Designing a minibinder for prefoldin subunit 6 from Bdelloidea

Target sequence: MAPDLNKKLEDEVEKYRLTQNEMKKFVTQQQQLFITKTENDFVKQEFENLDSDSVIYKLVGPVLVKQELGEGKETVEKRLVYCEGELKRLAALMKDTEKKLEIHREVIAKIQQQIAANK

Starting binder sequence: PRRYRLTLRSGNSKMEVVVMKAGEDWVVIIRPIATPDSEALPIDADAMRVSTIVANLIRDGYDPNDDEDEARFEVDIADFQ

Here is the predicted structure of the unmutated complex.
Amino acid sequence: MAPDLNKKLEDEVEKYRLTQNEMKKFVTQQQQLFITKTENDFVKQEFENLDSDSVIYKLVGPVLVKQELGEGKETVEKRLVYCEGELKRLAALMKDTEKKLEIHREVIAKIQQQIAANK
Amino acid sequence: PRRYRLTLRSGNSKMEVVVMKAGEDWVVIIRPIATPDSEALPIDADAMRVSTIVANLIRDGYDPNDDEDEARFEVDIADFQ
Repeated sequence: MAPDLNKKLEDEVEKYRLTQNEMKKFVTQQQQLFITKTENDFVKQEFENLDSDSVIYKLVGPVLVKQELGEGKETVEKRLVYCEGELKRLAALMKDTEKKLEIHREVIAKIQQQIAANK
Repeated sequence: PRRYRLTLRSGNSKMEVVVMKAGEDWVVIIRPIATPDSEALPIDADAMRVSTIVANLIRDGYDPNDDEDEARFEVDIADFQ
């Protein structure tokens, strides 16, 4: 009875902490995807401004390797599509995780009130 | 910065080199610059020096915490041997 309330509180606090850790992982993934998307957006902008005299390269170690423009544009576009899809997936997961955090907070508050009422 | 824009000079000849990070890749765009009173710098004539300048810029100058859009430099290719 009373020992069960303390155990319930401990269990729910642990679930809350695990869910916080999950949210932290999602935030880190989101930040990396934003960086990658921004980088590829800048490359896309520069590719749109190329003229016939421009040559693109990929740096492999200390060596510049010539790259076909069509292949380069396709690679950047594929990366942008991937980033946008992953950002949408993460936003949905983070929204669900926020709901779980709110539920855990509500349960913890109720258990704490019950403990306080049992003088 | 998100990109570097270099003007590389060899005598009266110039080229523009844009260096951008894209994930784990580095994309380099080279464009000869011709003006009414100068010839464009031939890309193939100095490709190894250009590679060295770009590699040094990345190794020594890249700061991933700098969120400026663009950094601009002018470099005389003769200074790199």

All structures and outcomes here come from computation, so every verdict is a prediction and none reflects a measured affinity.

What happens when the starting binder, our first template, receives the substitutions R5A/M20S/D69I?

Prediction: The change is expected to hurt, and the template stays. Binder R5, on the first strand, loses its salt bridge to target E46. On the second strand, M20 lay against target V43 and E46, whereas serine only grazes V43. Loop residue 69 largely leaves target F42. All these losses fall on one target helix, which probably favors long side chains that can reach it.

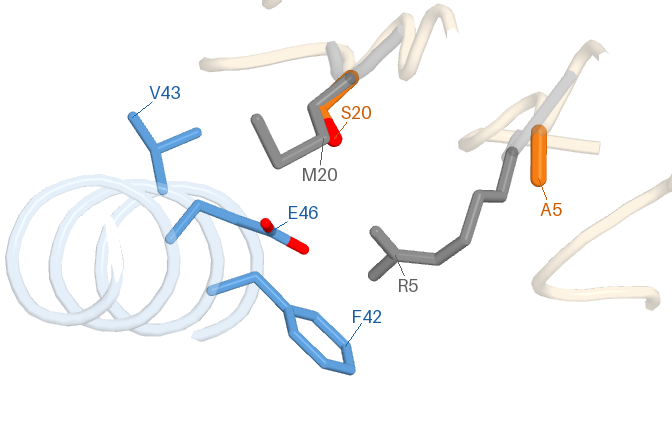
Binder M20S and R5A beside target F42, V43 and E46, with old side chains gray, new ones orange and target residues blue. The close-ups each come from a single predicted structure, whose polar contacts are dashed; some don't hold up in repeat predictions, and the text doesn't count them.

How does the template respond to A22G/N65F?

Prediction: This is a better predicted binder and becomes the template. Both positions lie in loops. Binder A22 only brushed the target, while glycine, which permits more backbone shapes, makes a backbone hydrogen bond to target R79. Binder N65 had no steady partner, but phenylalanine finds a hydrophobic one in target I35. Either gain could outweigh the losses nearby, which include the salt bridge from binder D25 to target R79.

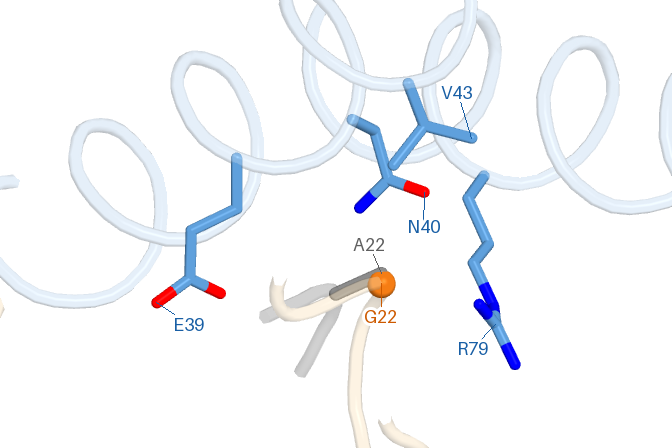
Binder A22G with target E39, N40, V43 and R79.

What does V28P/R31W do on the binder's third strand?

Prediction: It is predicted to be severely damaging, so the template is kept. Binder V28 paired its backbone with target Y57 and touched target L64. Proline, which has no amide hydrogen to donate, loses both contacts and meets target V43 instead. Binder residue 31 moves from target D51 to Y57, and the whole binder shifts. Broken strand pairing is a likely cause, though the bulky tryptophan may contribute.

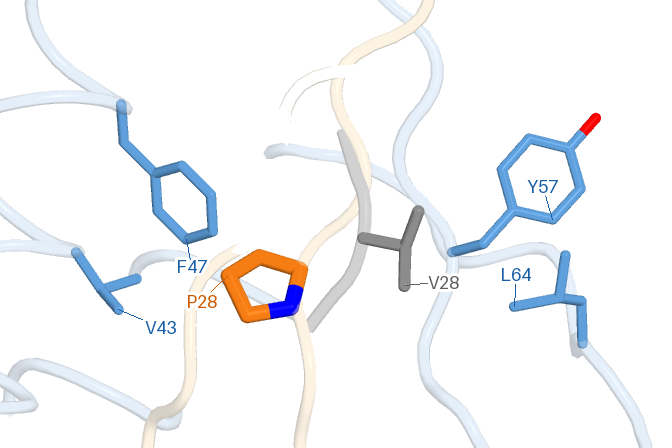
Binder V28P with target V43, F47, Y57 and L64.

What is the effect of W26F/V27I/I30V/Y62R?

Prediction: The result is a poorer predicted binder and is set aside. On the third strand, binder residues 26 and 30 keep their backbone bonds to target L59 and V55. However, F26 lacks the tryptophan's side-chain contact with target L59, and I27 retains target F47 but not V43. In a binder loop, arginine loses the hydrogen bond from Y62 to target E39. Intact strand pairing is apparently not enough when surrounding contacts thin out.

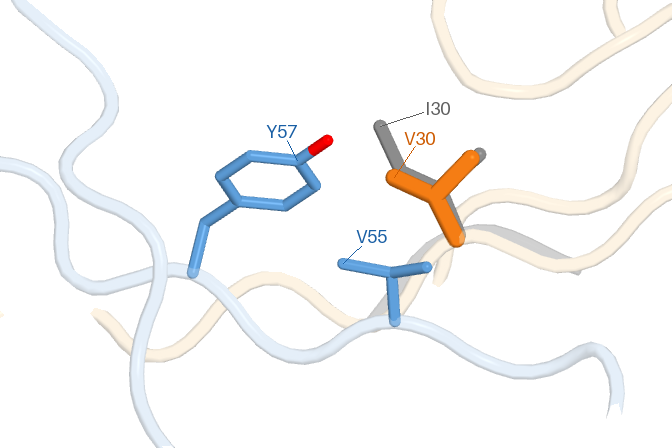
Binder I30V with target V55 and Y57.

How does K21V/G22R/I29R fare?

Prediction: It is expected to hurt badly, and the template stands. No reliable placement of the binder emerges, so only the old contacts can guide us. Binder K21 rested against target E39, G22 bonded to target R79, and I29 nestled among target E46, F47 and L50. Arginine at 22 could be repelled by target R79, while arginine at 29 would bring charge into a largely hydrophobic patch.

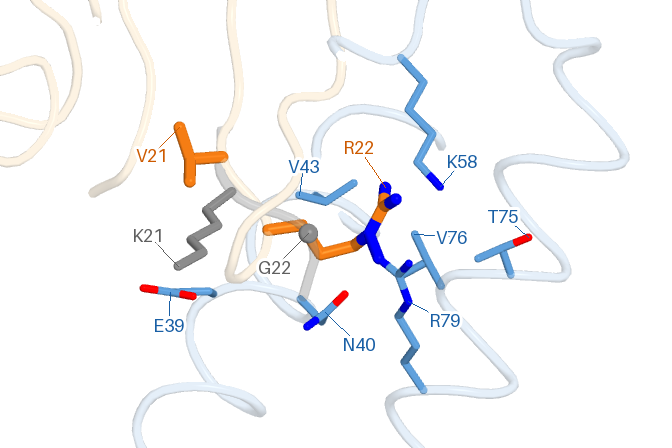
Binder G22R and K21V with target residues including E39, V43 and R79.

What follows from V28L/I29Q?

Prediction: This pair is predicted to be very damaging and is dropped. Binder L28 preserves the valine's contacts with target Y57 and L64. Glutamine at 29 keeps target L50 but loses E46 and F47, and binder R5 loses its salt bridge to target E46. A polar amide probably suits this patch less well than isoleucine. Leucine may also play a part, since it favors strands less than valine does.

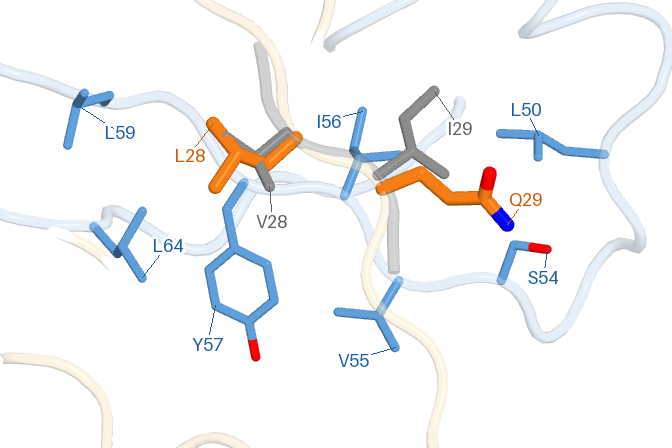
Binder I29Q and V28L with target residues including L50, Y57 and L64.

Where does M20D/I43L/S51H leave the design?

Prediction: It is a poorer predicted binder, and nothing is carried forward. Binder M20 spanned target F42, V43 and E46, but aspartate reaches only V43 and brings negative charge near E46. Binder loop residue 43 still touches target Y57. On the binder's helix, H51 keeps the serine's hydrogen bond to the backbone of target P62 and adds contact with P62 and L64. Losing methionine is thus a plausible source of the setback.

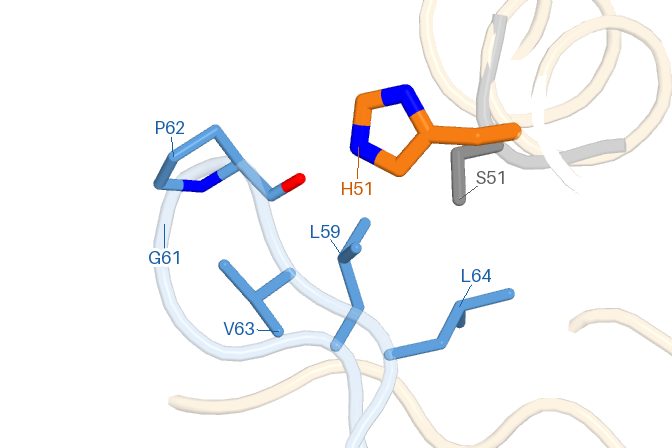
Binder S51H with target residues including P62 and L64.

What comes of P32H/S51F?

Prediction: The pair is expected to hurt greatly, leaving the template unchanged. The modelled binder has no dependable position on the target. Previously, binder P32 sat against target D53 at the end of the third strand, and binder S51 bonded to the backbone of target P62. Phenylalanine cannot make that side-chain bond and may crowd the site, while removing proline may loosen the strand's end.

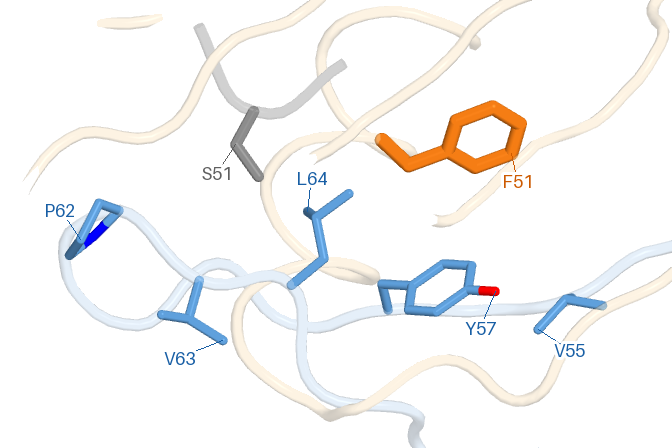
Binder S51F, with the variant overlaid on the earlier design's pose, near target residues including Y57, P62 and L64.

How does E39P/S51V/D66E compare with the template?

Prediction: It is predicted to be advantageous and becomes the new template. Binder V51 trades the hydrogen bond to target P62 for contact with target L64, a natural partner for a compact hydrophobic side chain. That bond is evidently dispensable. Binder loop positions 39 and 66 make no steady target contact before or after, but could act indirectly. Elsewhere, binder D25 regains its salt bridge to target R79, and binder I29 meets target I56 again.

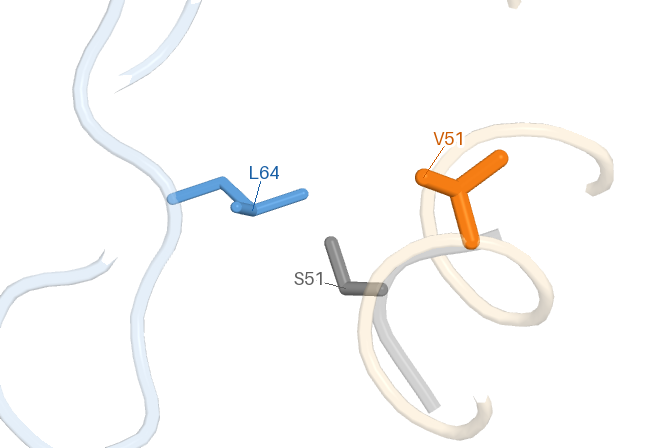
Binder S51V and target L64, with the old binder overlaid on the new pose.

What happens with T7I/W26F/A45D/G61Q?

Prediction: These substitutions are expected to help, and all enter the template. Binder F26 retains both the backbone bond and the side-chain contact with target L59. Binder position 7, on the first strand, and helix positions 45 and 61 have no steady target contact in either form. Elsewhere, binder R3, R31 and Y62 gain polar links to target Q45, D51 and E39, respectively, while some other contacts lapse. The substituted residues' own contacts do not explain the gain, and W26F also appeared in a poorer variant.

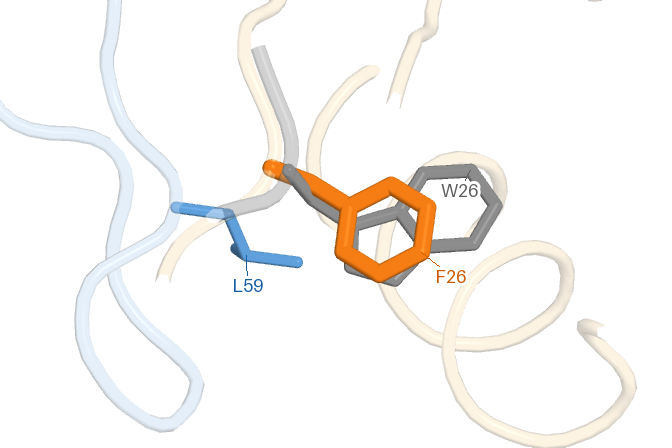
Binder W26F with target L59.

What does V28Y/I43P/F65M do?

Prediction: It yields a much poorer predicted binder and is discarded. Binder Y28 keeps its backbone pairing and spreads across target Y57, K58, L59 and L64, but binder F26 and N56 lose side-chain contact with target L59. The large ring may displace these neighbors. In the binder's loops, P43 loses target V55, and M65 only skims target I35, where phenylalanine met both Q31 and I35. A wider reach at one position does not guarantee a better predicted interface.

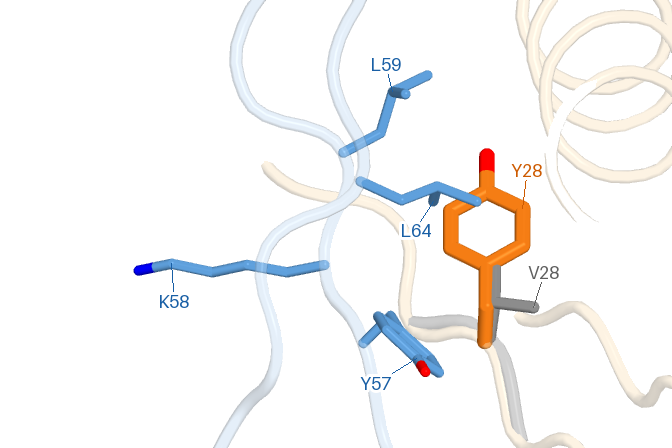
Binder V28Y with target Y57, K58, L59 and L64.

How does the design take R31K/N56F?

Prediction: The pair is predicted to be tolerated, with no clear gain, so the template remains. Binder residue 31 stays positive and switches its salt bridge from target D51 to E46. On the binder's helix, F56 gives up the asparagine's hydrogen bond to the backbone of target P62 but lies along target L59, G61 and P62. Broader nonpolar contact may compensate for the missing bond.

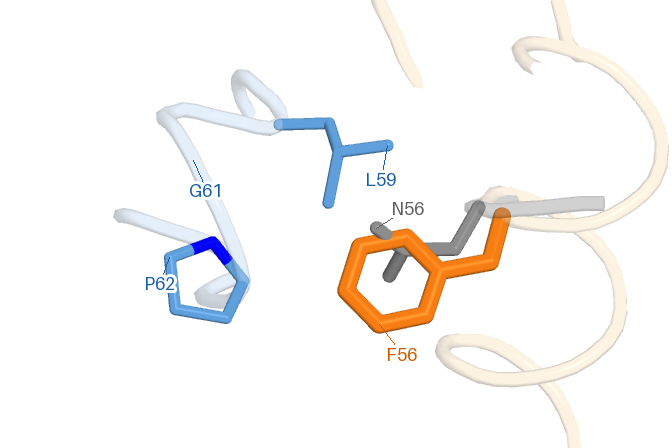
Binder N56F with target L59, G61 and P62.

What is the outcome of D25W/F26L/R31N/N56A?

Prediction: The set is predicted to be damaging and is not adopted. Binder loop residue 25 keeps target K58 and exchanges L59 for Q67 and R79, while L26 still holds target L59. Binder N31 replaces the salt bridge to target D51 with a hydrogen bond to target S54. Alanine at 56 loses target P62 and scarcely reaches L59. Unlike phenylalanine, it may be too small to make up for the asparagine's bond.

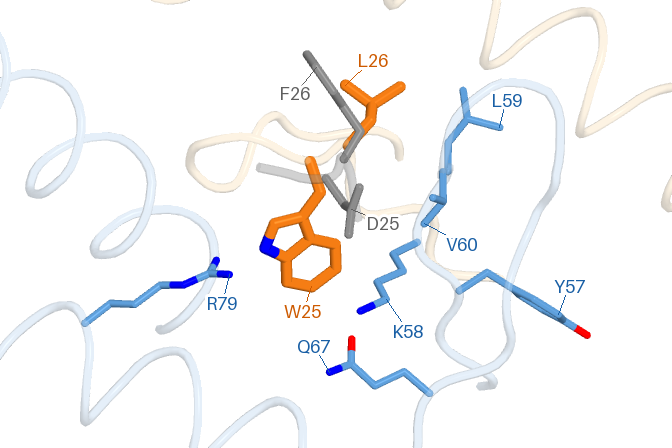
Binder D25W and F26L with target residues including K58, L59, Q67 and R79.

What results from M20S/I29Q/R59K?

Prediction: It is expected to hurt, and the template is retained. Binder S20 again gives up most of the methionine's contact with the target helix. This time binder Q29 keeps target F47 and L50, touches E46 and I56, and bonds to the E46 backbone. Binder K59, on the helix, preserves the arginine's contacts with target L59 and G61. Serine is therefore a reasonable suspect, although burying glutamine may carry its own cost.

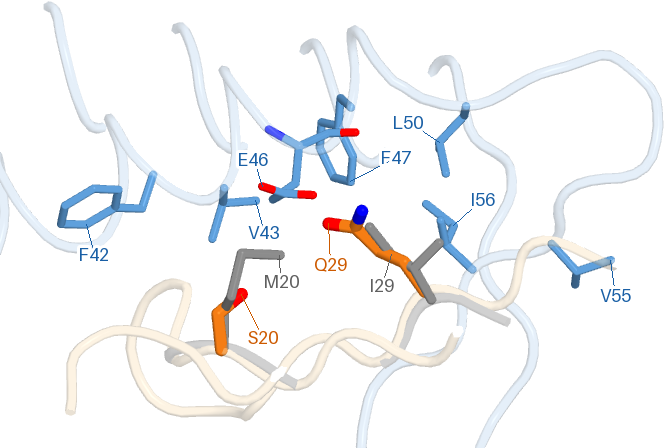
Binder I29Q and M20S with target residues including F42, V43, E46, F47 and L50.

What difference does R31G/F65L make?

Prediction: Predicted binding is about the same, and the template stays. Binder G31 loses the salt bridge to target D51 and only brushes target S54. Binder L65 has just a faint contact with target I35, where phenylalanine touched both Q31 and I35. Neither original side chain seems essential here, which also cautions against crediting F65 alone for the earlier gain.

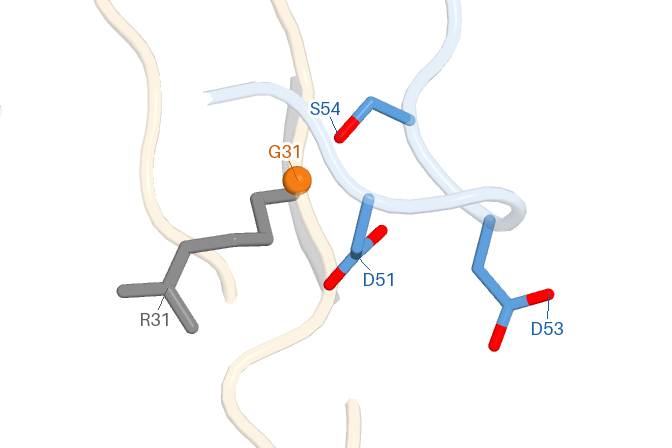
Binder R31G with target D51, D53 and S54.

How does R5L/R59Q/P64A turn out?

Prediction: This is a poorer predicted binder, so it is left behind. Leucine cannot replace the salt bridge from binder R5 to target E46, and nearby binder R2 and R3 lose contact with target T38 and F42, respectively. Binder Q59 still touches target L59 and bonds to the G61 backbone. Binder loop residue 64 loses only slight contacts with target I35 and E39. The missing charge at position 5 seems the likeliest cause.

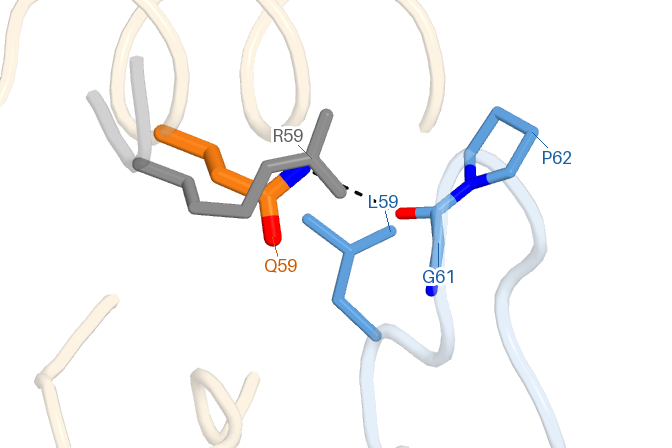
Binder R59Q with target L59, G61 and P62.

What happens with R5I/D25E/N56Q/D69E?

Prediction: The combination is predicted to be damaging, and the template holds. Binder I5 loses the salt bridge to target E46, and a new one from binder R31 does not rescue the design. The other substitutions each lengthen a side chain, yet contact shrinks. Binder E25 only skims target K58, L59 and V60, and E69 leaves target F42. Binder Q56 keeps target L59 and the hydrogen bond to P62, but no longer rests against that proline.

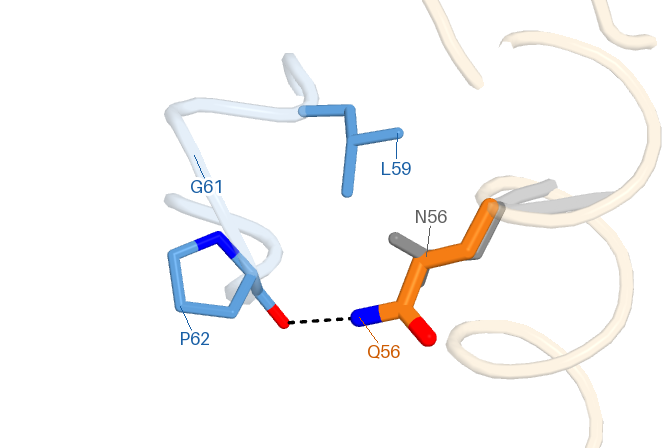
Binder N56Q with target L59, G61 and P62.

The best design overall carries T7I/A22G/W26F/E39P/A45D/S51V/G61Q/N65F/D66E. It is a far better predicted binder than the start, and its interface is modelled with confidence.

Final binder sequence: PRRYRLILRSGNSKMEVVVMKGGEDFVVIIRPIATPDSPALPIDDDAMRVVTIVANLIRDQYDPFEDEDEARFEVDIADFQ

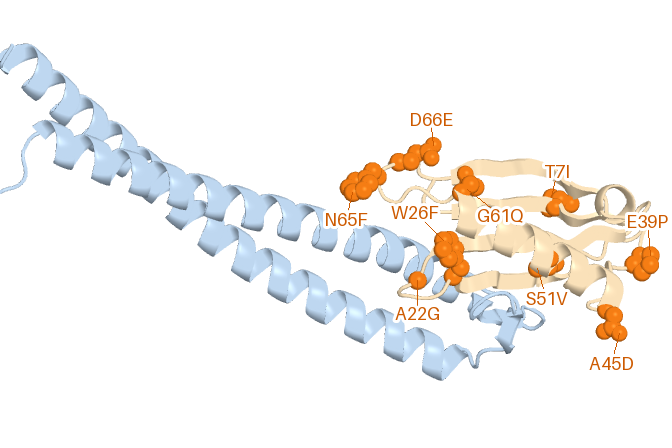
The whole final complex, with the target pale blue, the binder pale orange and side chains that differ from the start as orange spheres.

The predictions favor a binder whose third strand pairs with the target's strand, joining binder 26, 28 and 30 to target L59, Y57 and V55. They favor an aromatic residue at binder 26, valine at 28 and compact hydrophobic residues at 27 and 29, facing target F47 and L50. Along the target helix, they favor methionine at binder 20 against F42, V43 and E46, with arginines at binder 3 and 5 to meet the charge of E46.

Around this core, the preferred binder has glycine at 22 near target R79, valine at 51 against target L64, and asparagine or phenylalanine at 56 beside target L59 and P62. Binder positions 31 and 65 appear more forgiving. The predictions argue against proline or larger side chains at binder 28, polar or charged residues at 20 and 29, large rings at 51, and removing the positive charge at 5. Because substitutions were always made in groups, each of these preferences remains an inference.